# A nanobody against molybdopterin-guanine dinucleotide biosynthesis protein B

The target was molybdopterin-guanine dinucleotide biosynthesis protein B from Bacillaceae.

Target sequence: MNVWQVVGYKNSGKTTLMEKWVKIASSEGYRVGTIKHHGHGGEPERRYATTDSERHERAGAVCVSVEGGGLLQIHARQSSWSLAQILSFYQLLPLDFVLVEGYKSERYPKVVMVRNEED

Starting nanobody, numbered sequentially along the chain: QVQLVESGGGLVQAGGSLRLSCGASGTTFTFDVMGWYRQASGKQRELVASILSLGFTKYADSVKGRFTISRDNAKNTVYLQMNSLKPEDTAVYYCKASRLENGKIVVYWGQGTQVTVSS

The two are predicted to dock like this:
């Protein structure tokens, strides 16, 4: 699995660089995956409401999914998730590489963001 | 003015090897993508290999295991090592470089170098 991390301080331009690389790579036919560590505490926001899968989760399912039109949405809960575990899911996909925003303690090749070009 | 200059093409017997080089002049920036395309007589131009500035690579299926792309970011130079050459590899090989600038992908092409593989 070809994996690179983008790490740096809050508001250091990580998301902008991630977007740049995804755009460049996709335009050249690369199949790119991305992973982001949610560093603000608690659960990430849910942007898509799927009433039936939420009902399954409230009833006690630890992993729920919805697929439609080639889009797969998965919500999986356990006490904690390691980057290695998440990458194991990604290995099922025909990806050329994966970009990871955050996970500073991990030991994959990194691009380190600074506040400005003087640094 | 940005210029891409290919070298290393020529005539070689089947089973032989060639190494193509492409250097950039007229710029101080590093390209986000560099790569090699080829066009055989009567066919459309096709991707041979590409490499991102971070080192991720992509190859056409027909050249996997035989060709290796590499780049030197400091020199803005891309290389293509072509081993186990076949008559089907005969084509004009073009260097391509691109960069994301102000939200748009800017593409540059070299003039091409002929590779001829005799049986």
């Amino acid at each position: 699995m070809n994996v690179w991390q983008v790490v740096g301080y809050k508001n250091s331009g990580k998301t902008t660089l991630m977007e740049k690389w995804v755009k460049i790579a996709s335009s050249e036919g690369y199949r790119v995956g991305t992973i982001k560590h949610h560093g603000h505490g608690g659960e990430p926001e849910r942007r898509y409401a799927t009433t039936d899968s939420e009902r399954h989760e409230r009833a006690g399912a630890v992993c729920v999914s919805v697929e439609g039109g080639g889009l797969l949405q998965i919500h999986a809960r356990q006490s904690s998730w390691s980057l290695a575990q998440i990458l194991s899911f990604y290995q099922l996909l025909p990806l050329d590489f994966v970009l990871v925003e955050g996970y500073k303690s991990e030991r994959y090749p990194k691009v380190v963001m600074v506040r400005n070009e003087e640094d | 003015q940005v210029q891409l200059v290919e070298s290393g093409g020529g005539l070689v017997q089947a089973g032989g090897s060639l190494r193509l080089s492409c250097g950039a002049s007229g710029t101080t920036f590093t390209f986000d993508v560099m790569g090699w395309y080829r066009q055989a007589s009567g066919k459309q131009r096709e991707l041979v290999a590409s490499i991102l500035s971070l080192g991720f690579t992509k190859y056409a299926d027909s050249v996997k295991g035989r060709f290796t792309i590499s780049r030197d970011n400091a020199k803005n130079t891309v290389y293509l090592q072509m081993n186990s050459l076949k008559p089907e590899d005969t084509a004009v090989y073009y260097c391509k470089a691109s960069r994301l600038e102000n939200g748009k992908i800017v593409v540059y092409w070299g003039q091409g170098t002929q590779v001829t593989v005799s049986s």

All structures and binding outcomes here are computer predictions, not measurements.

## CDR2 and CDR3 at the target's helix and loop

The first design combined L52F in CDR2 with L100F in CDR3. Binder Leu52 had packed against target Trp21, Tyr30 and Phe97, and binder Leu100 against Lys20, Lys23 and Ile24 of a target helix. With both edits, the complex was predicted to be about as stable as before, and neither was kept. Phe52 traded target Tyr30 for Ala25, Phe100 lost target Ile24, and binder Gly103 lost its backbone hydrogen bond to target Lys23. The larger rings seemed to fit without adding a net benefit.

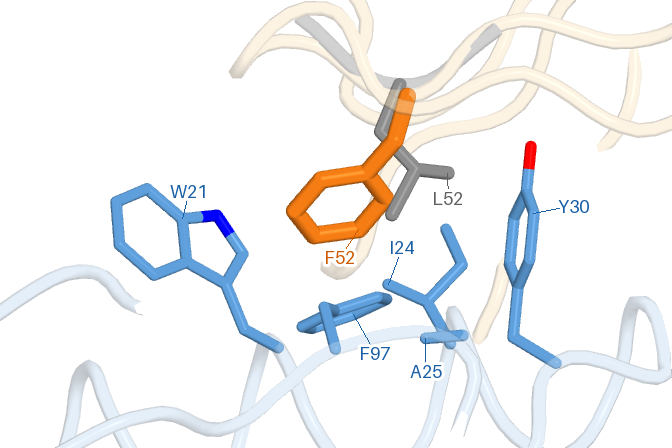
L52F beside target Trp21, Ala25, Tyr30 and Phe97, with the old side chain in gray, the new one in orange and target residues in blue. In every panel, a dashed line is a polar contact in that particular model; the text counts only contacts that most of the models share.

The next design paired L52A with F56V, both in CDR2. Besides Leu52, this replaced binder Phe56, which had rested on target Asn2, Trp4 and Phe97 and made a backbone hydrogen bond to target Tyr30. The model said the pair weakened the interface, so it was dropped. No reliable pose emerged. Shrinking both side chains may have left the target's aromatic patch poorly covered, though their effects could not be separated.

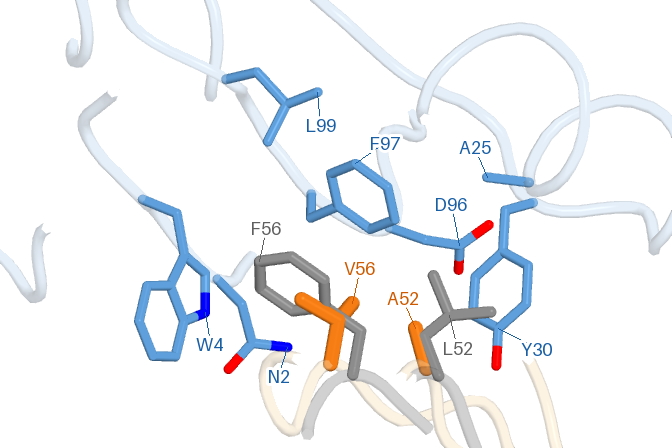
F56V and L52A with target Trp4, Ala25, Tyr30 and Phe97.

G103R changed a CDR3 glycine whose backbone was hydrogen-bonded to target Lys23. With it, the binder was predicted to hold the target about as firmly, and the starting design stayed in place. Arg103 kept the bond, as expected for an interaction that needs no side chain, and added nothing. Elsewhere, binder Lys58 lost its hydrogen bond to the backbone of target Gly29.

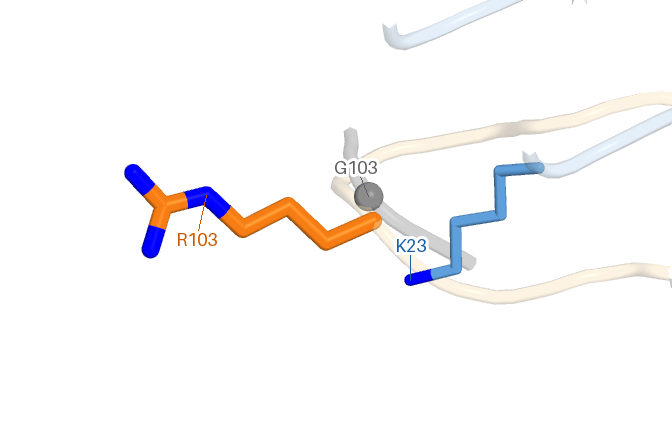
G103R next to target Lys23.

K58L replaced that CDR2 lysine, which had also lain against Gly29 and Tyr30 in a target loop. The edit appeared beneficial to predicted binding, and this became the best design so far. Leu58 kept the packing and gave up the hydrogen bond, while target Ile24 gained contact with binder Val33 and lost it with Leu100. Leucine probably covered the loop without the cost of partly removing a charged group from water.

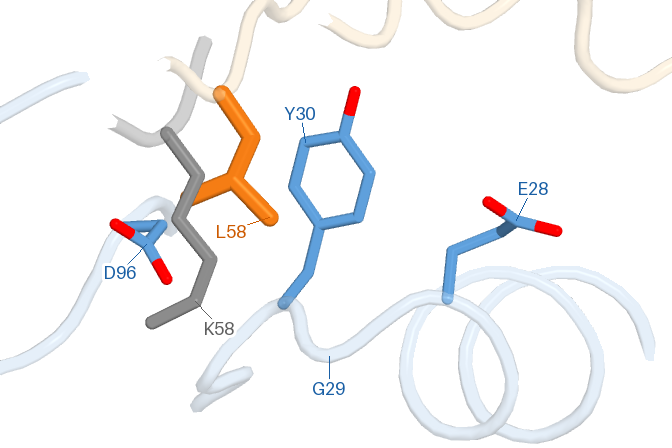
K58L with target Glu28, Gly29, Tyr30 and Asp96.

## CDR1 and the surroundings of target Trp21

Building on K58L, the next design carried D32Y in CDR1 and L100Y. Binder Asp32 had formed a salt bridge with target Lys20 and touched Trp21 and Ile24, while binder Leu100 lay on target Lys20 and Lys23. The predicted outcome was a large loss of affinity, and both edits were discarded. The model could not place this binder with confidence. Tyrosine cannot replace the aspartate's charge, and the bulky rings may have crowded each other near target Lys20.

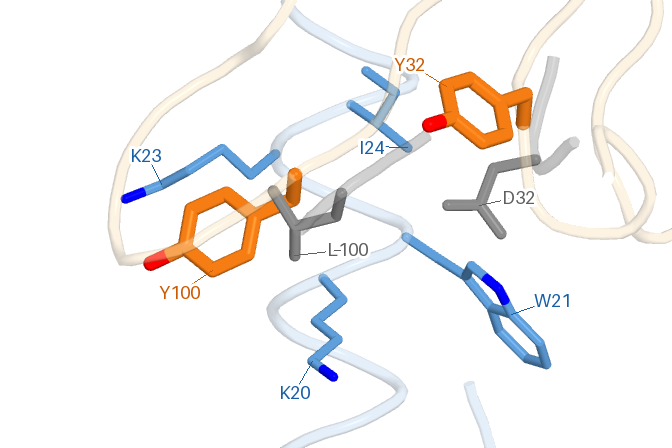
L100Y and D32Y with target Lys20, Trp21, Lys23 and Ile24.

L52S alone put a small polar residue where the binder's leucine had met target Trp21, Tyr30 and Phe97. The resulting complex was predicted to be far less stable, and Leu52 was retained. There was no dependable pose to inspect. Serine would likely leave a gap among the target's rings and bring a hydroxyl into nonpolar surroundings. As a single edit, it tied the loss directly to position 52.

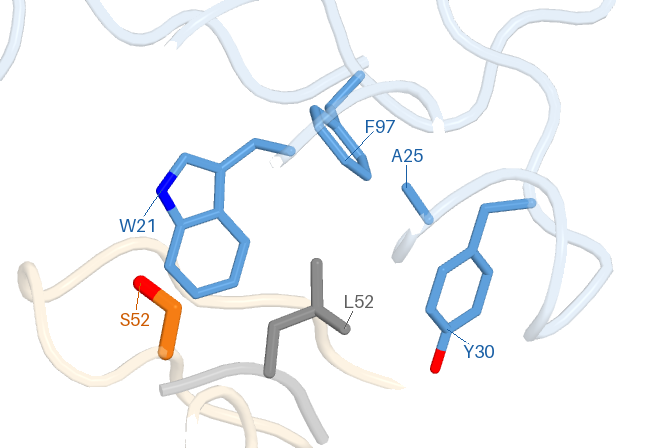
L52S among target Trp21, Ala25, Tyr30 and Phe97.

F29R changed a CDR1 residue that had no consistent contact with the target. According to the model, it left the interface essentially intact, and it was not carried forward. Arg29 made no lasting contact either, which probably explains why so large a change in chemistry mattered so little.

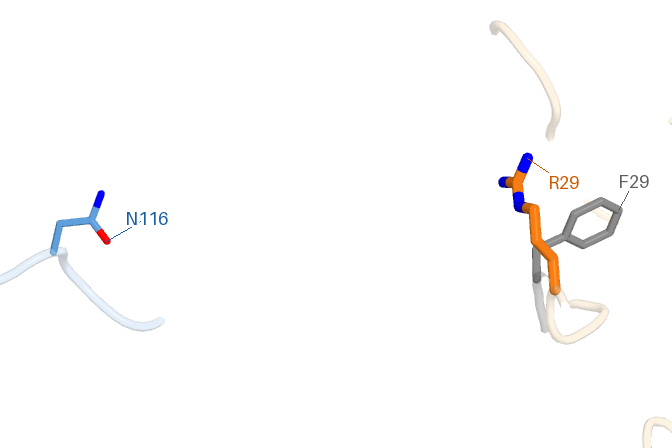
F29R with target Asn116.

L54Q in CDR2 came together with I105D in CDR3. Binder Leu54 had packed on target Trp4 and Trp21, and binder Ile105 on target Lys23 and Ile24. With these edits, the binder was predicted to hold the target far less firmly, so neither was kept. Gln54 touched target Trp21 and Val111 but left Trp4, and Asp105 had no stable contact despite the nearby target lysine. Among other shifts, binder framework residue Tyr37 lost a hydrogen bond to target Glu28. Both edits put polar groups where hydrocarbon had packed, and either could have caused the loss.

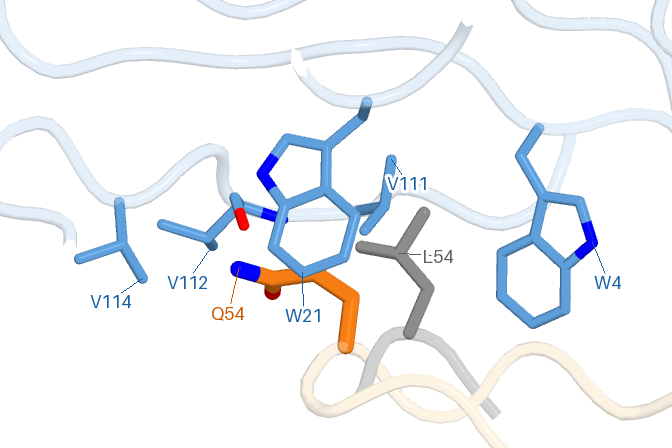
L54Q with target Trp4, Trp21 and Val111.

## CDR2 along target Tyr30

S50G removed the side chain of binder Ser50, which had packed on target Tyr30 and hydrogen-bonded to it, including through the backbone. The edit appeared strongly detrimental to predicted binding and was dropped. No trustworthy pose was found. Glycine has no hydroxyl and makes the backbone more flexible, so it plausibly undid a precise polar attachment to the target loop.

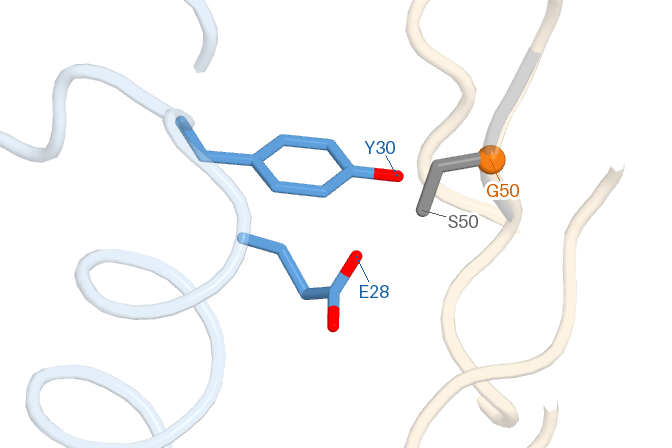
S50G laid onto the earlier design's pose, with target Glu28 and Tyr30.

The following design combined F31L with F56V. Binder Phe31, in CDR1, had no regular target contact, whereas Phe56 had packed on target Asn2, Trp4 and Phe97. The predicted outcome was a gain of affinity, and both edits joined K58L in the best design so far. Leu31 also stayed off the target. Val56 kept the backbone bond to target Tyr30 and packed on Tyr30 and Phe97. Valine may have fitted more neatly here, or Leu31 may have helped shape CDR1; neither edit was tested alone. The result did suggest that L52A had been the liability in the earlier pairing with F56V.

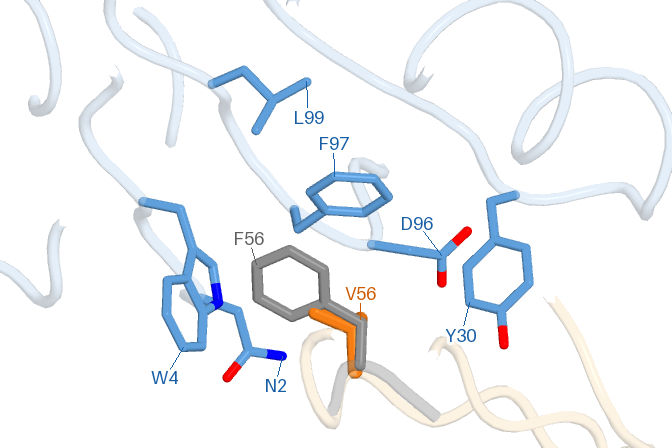
F56V with target Asn2, Trp4, Tyr30 and Phe97.

On this new background, L52A was paired with V106L. Binder Leu52 still lay against target Trp21, Tyr30 and Phe97, and binder Val106 in CDR3 had no steady contact. The edited complex was predicted to be less stable, and the pair was set aside. Ala52 reached only target Trp21, and Leu106 remained off the target. Binder Ser98 gained a hydrogen bond to target Glu28, but Tyr37 lost its own, and packing by binder Val33 and Ser50 thinned. An underfilled site at 52 was the likelier cause, in line with L52S.

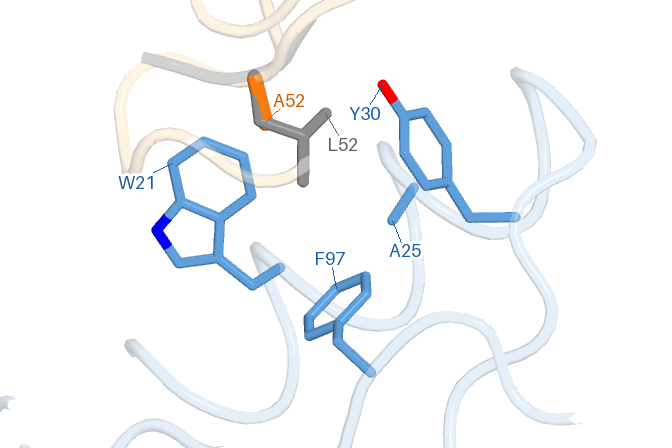
L52A with target Trp21, Ala25, Tyr30 and Phe97.

L58H replaced the binder leucine covering target Gly29 and Tyr30. The model indicated a weaker interface, so Leu58 stayed. His58 touched only Tyr30, and binder Ser50 no longer packed on that residue. A flat, polar ring seemed to suit this loop less well than leucine, consistent with the earlier preference for leucine over lysine.

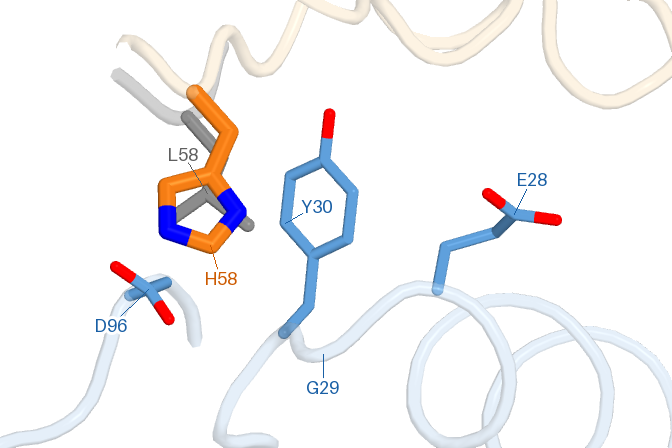
L58H with target Glu28, Gly29, Tyr30 and Asp96.

D32N and S50V altered the binder's salt bridge to target Lys20 and its hydrogen bonding to target Tyr30. With both, the binder was predicted to grip the target much less firmly, and they were discarded. The pose was too uncertain to read. Asparagine keeps aspartate's shape without its charge, while valine swaps serine's hydroxyl for branched bulk. S50G had shown position 50 to be sensitive, so the loss could not be assigned to the salt bridge alone.

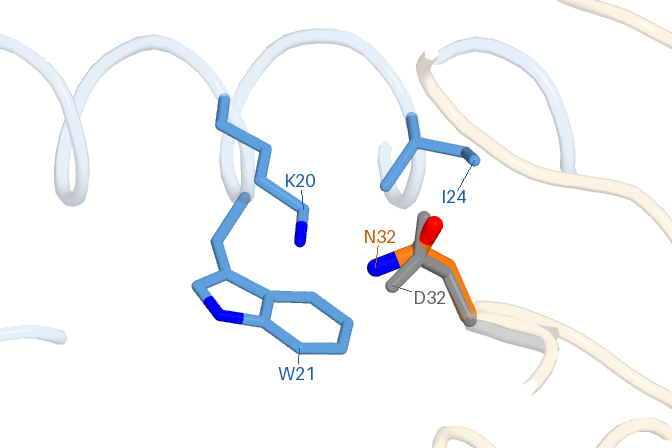
D32N laid onto the earlier design's pose, with target Lys20, Trp21 and Ile24.

## The target's strands and the flanks of the site

L54F enlarged the binder residue resting on target Trp4 and Trp21. It appeared beneficial to binding in the model and was added to the best design so far. Phe54 kept both tryptophans and also reached Phe97 and Val111 on the target's strands. The ring probably filled a nonpolar hollow that leucine had only partly occupied, a reading that also fitted the earlier loss with the design carrying glutamine here.

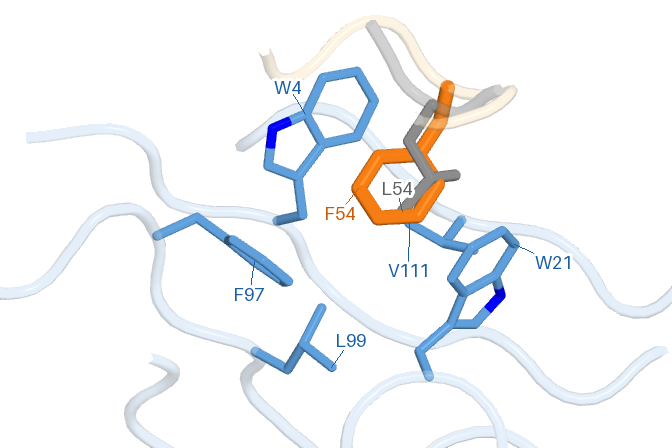
L54F with target Trp4, Trp21, Phe97 and Val111.

Next came L58D with L100V. Binder Leu58 had covered target Gly29 and Tyr30, and binder Leu100 had lain along target Lys20 and Lys23. The prediction was a large drop in affinity, and neither edit was kept. The model settled on no convincing pose. Aspartate would put negative charge on a surface that had preferred leucine, near target Glu28 and Asp96, and valine might be too short to reach the lysines. Their shares of the loss remained unknown.

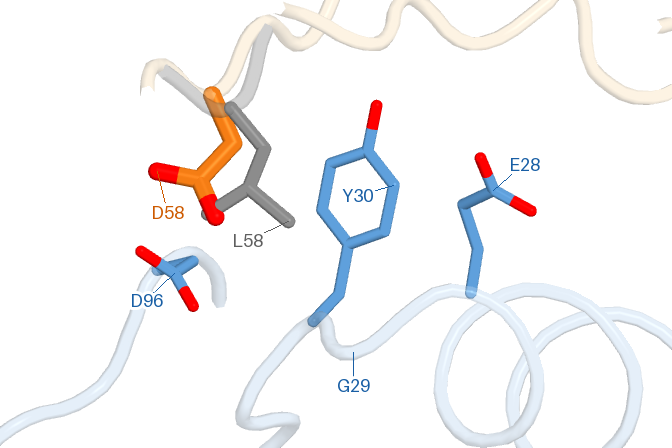
L58D laid onto the earlier design's pose, with target Glu28, Gly29, Tyr30 and Asp96.

D32V and I105Q replaced the binder aspartate paired with target Lys20 and the isoleucine on target Lys23 and Ile24. With these edits, the complex was expected to be less stable, so the best design so far was unchanged. Val32 still packed on target Trp21 and Ile24 but had no salt bridge, and Gln105 kept only Ile24. Binder Phe29 picked up target Glu117 and Glu118, while Leu52 lost target Trp21 and Leu100 lost target Lys23. The new peripheral contacts apparently did not make up for a looser fit along the helix.

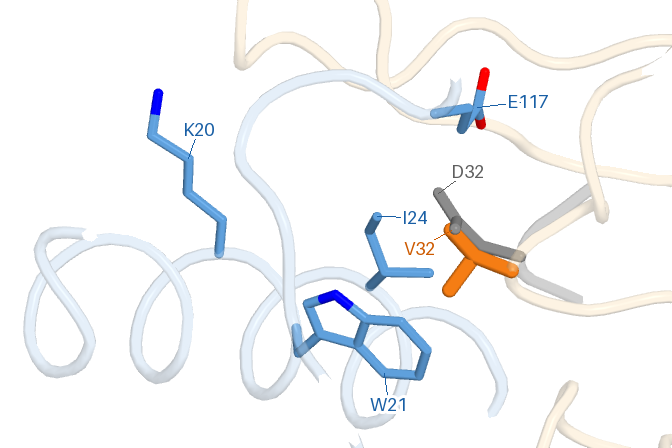
D32V with target Lys20, Trp21, Ile24 and Glu117.

Another design combined L52M and I105L. Binder Leu52 now touched target Trp21, Ala25, Tyr30 and Phe97, and Ile105 sat on target Lys23 and Ile24. The model said the pair weakened the interface, and it was not adopted. Met52 lost target Phe97, and Leu105 merely grazed target Ser27. Binder Leu100 regained target Ile24, while Tyr37 stopped packing on target Glu28. Both edits preserved hydrophobicity, so side-chain shape probably mattered at one or both positions.

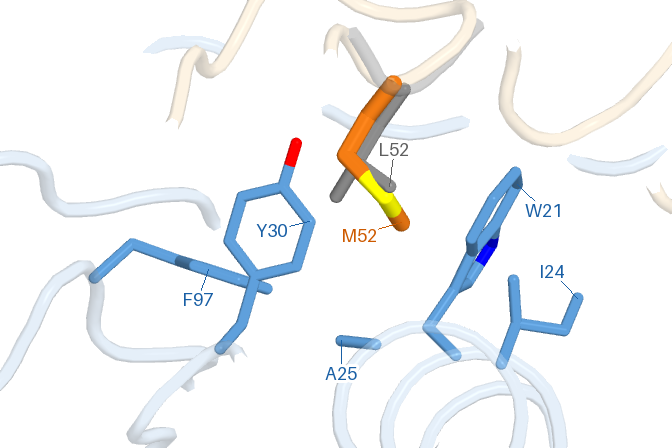
L52M with target Trp21, Ala25, Tyr30 and Phe97.

## The whole interface

The best design overall carried F31L, L54F, F56V and K58L. It was predicted to bind far better than the starting nanobody, with a confidently modelled interface.

Final sequence: QVQLVESGGGLVQAGGSLRLSCGASGTTFTLDVMGWYRQASGKQRELVASILSFGVTLYADSVKGRFTISRDNAKNTVYLQMNSLKPEDTAVYYCKASRLENGKIVVYWGQGTQVTVSS

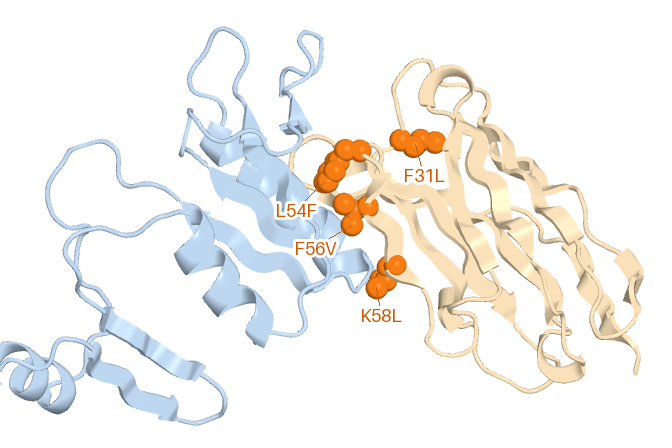
The whole final complex, with the target in pale blue, the binder in pale orange and the side chains that differ from the start as orange spheres.

The predictions favored a binder whose CDR2 filled the nonpolar patch formed by target Trp4, Trp21, Tyr30 and Phe97. Binder position 52 needed a substantial hydrophobic side chain: leucine served well and phenylalanine was tolerated alongside L100F, but designs with serine, alanine or methionine fell behind. Position 54 favored an aromatic ring reaching target Val111, valine sufficed at 56, and 58 preferred leucine to lysine or histidine.

Polar contacts bordered this patch. Binder Ser50 hydrogen-bonded to target Tyr30, as did Ile51 and Val56 through the backbone. Binder Asp32 paired with target Lys20, and binder Lys96 and Tyr37 engaged target Glu28. Binder Leu100 and Ile105 covered the helix around target Lys20, Lys23 and Ile24. The evidence for Asp32, Leu100 and Ile105 came only from combined edits, and Lys96 and Tyr37 were never varied.

Arginine at binder position 29 or 103 made little difference. Overall, the predictions favored keeping Ser50 and the charge pairs, and avoiding small side chains at 52 and polar or charged ones at 52, 54, 58 and 105.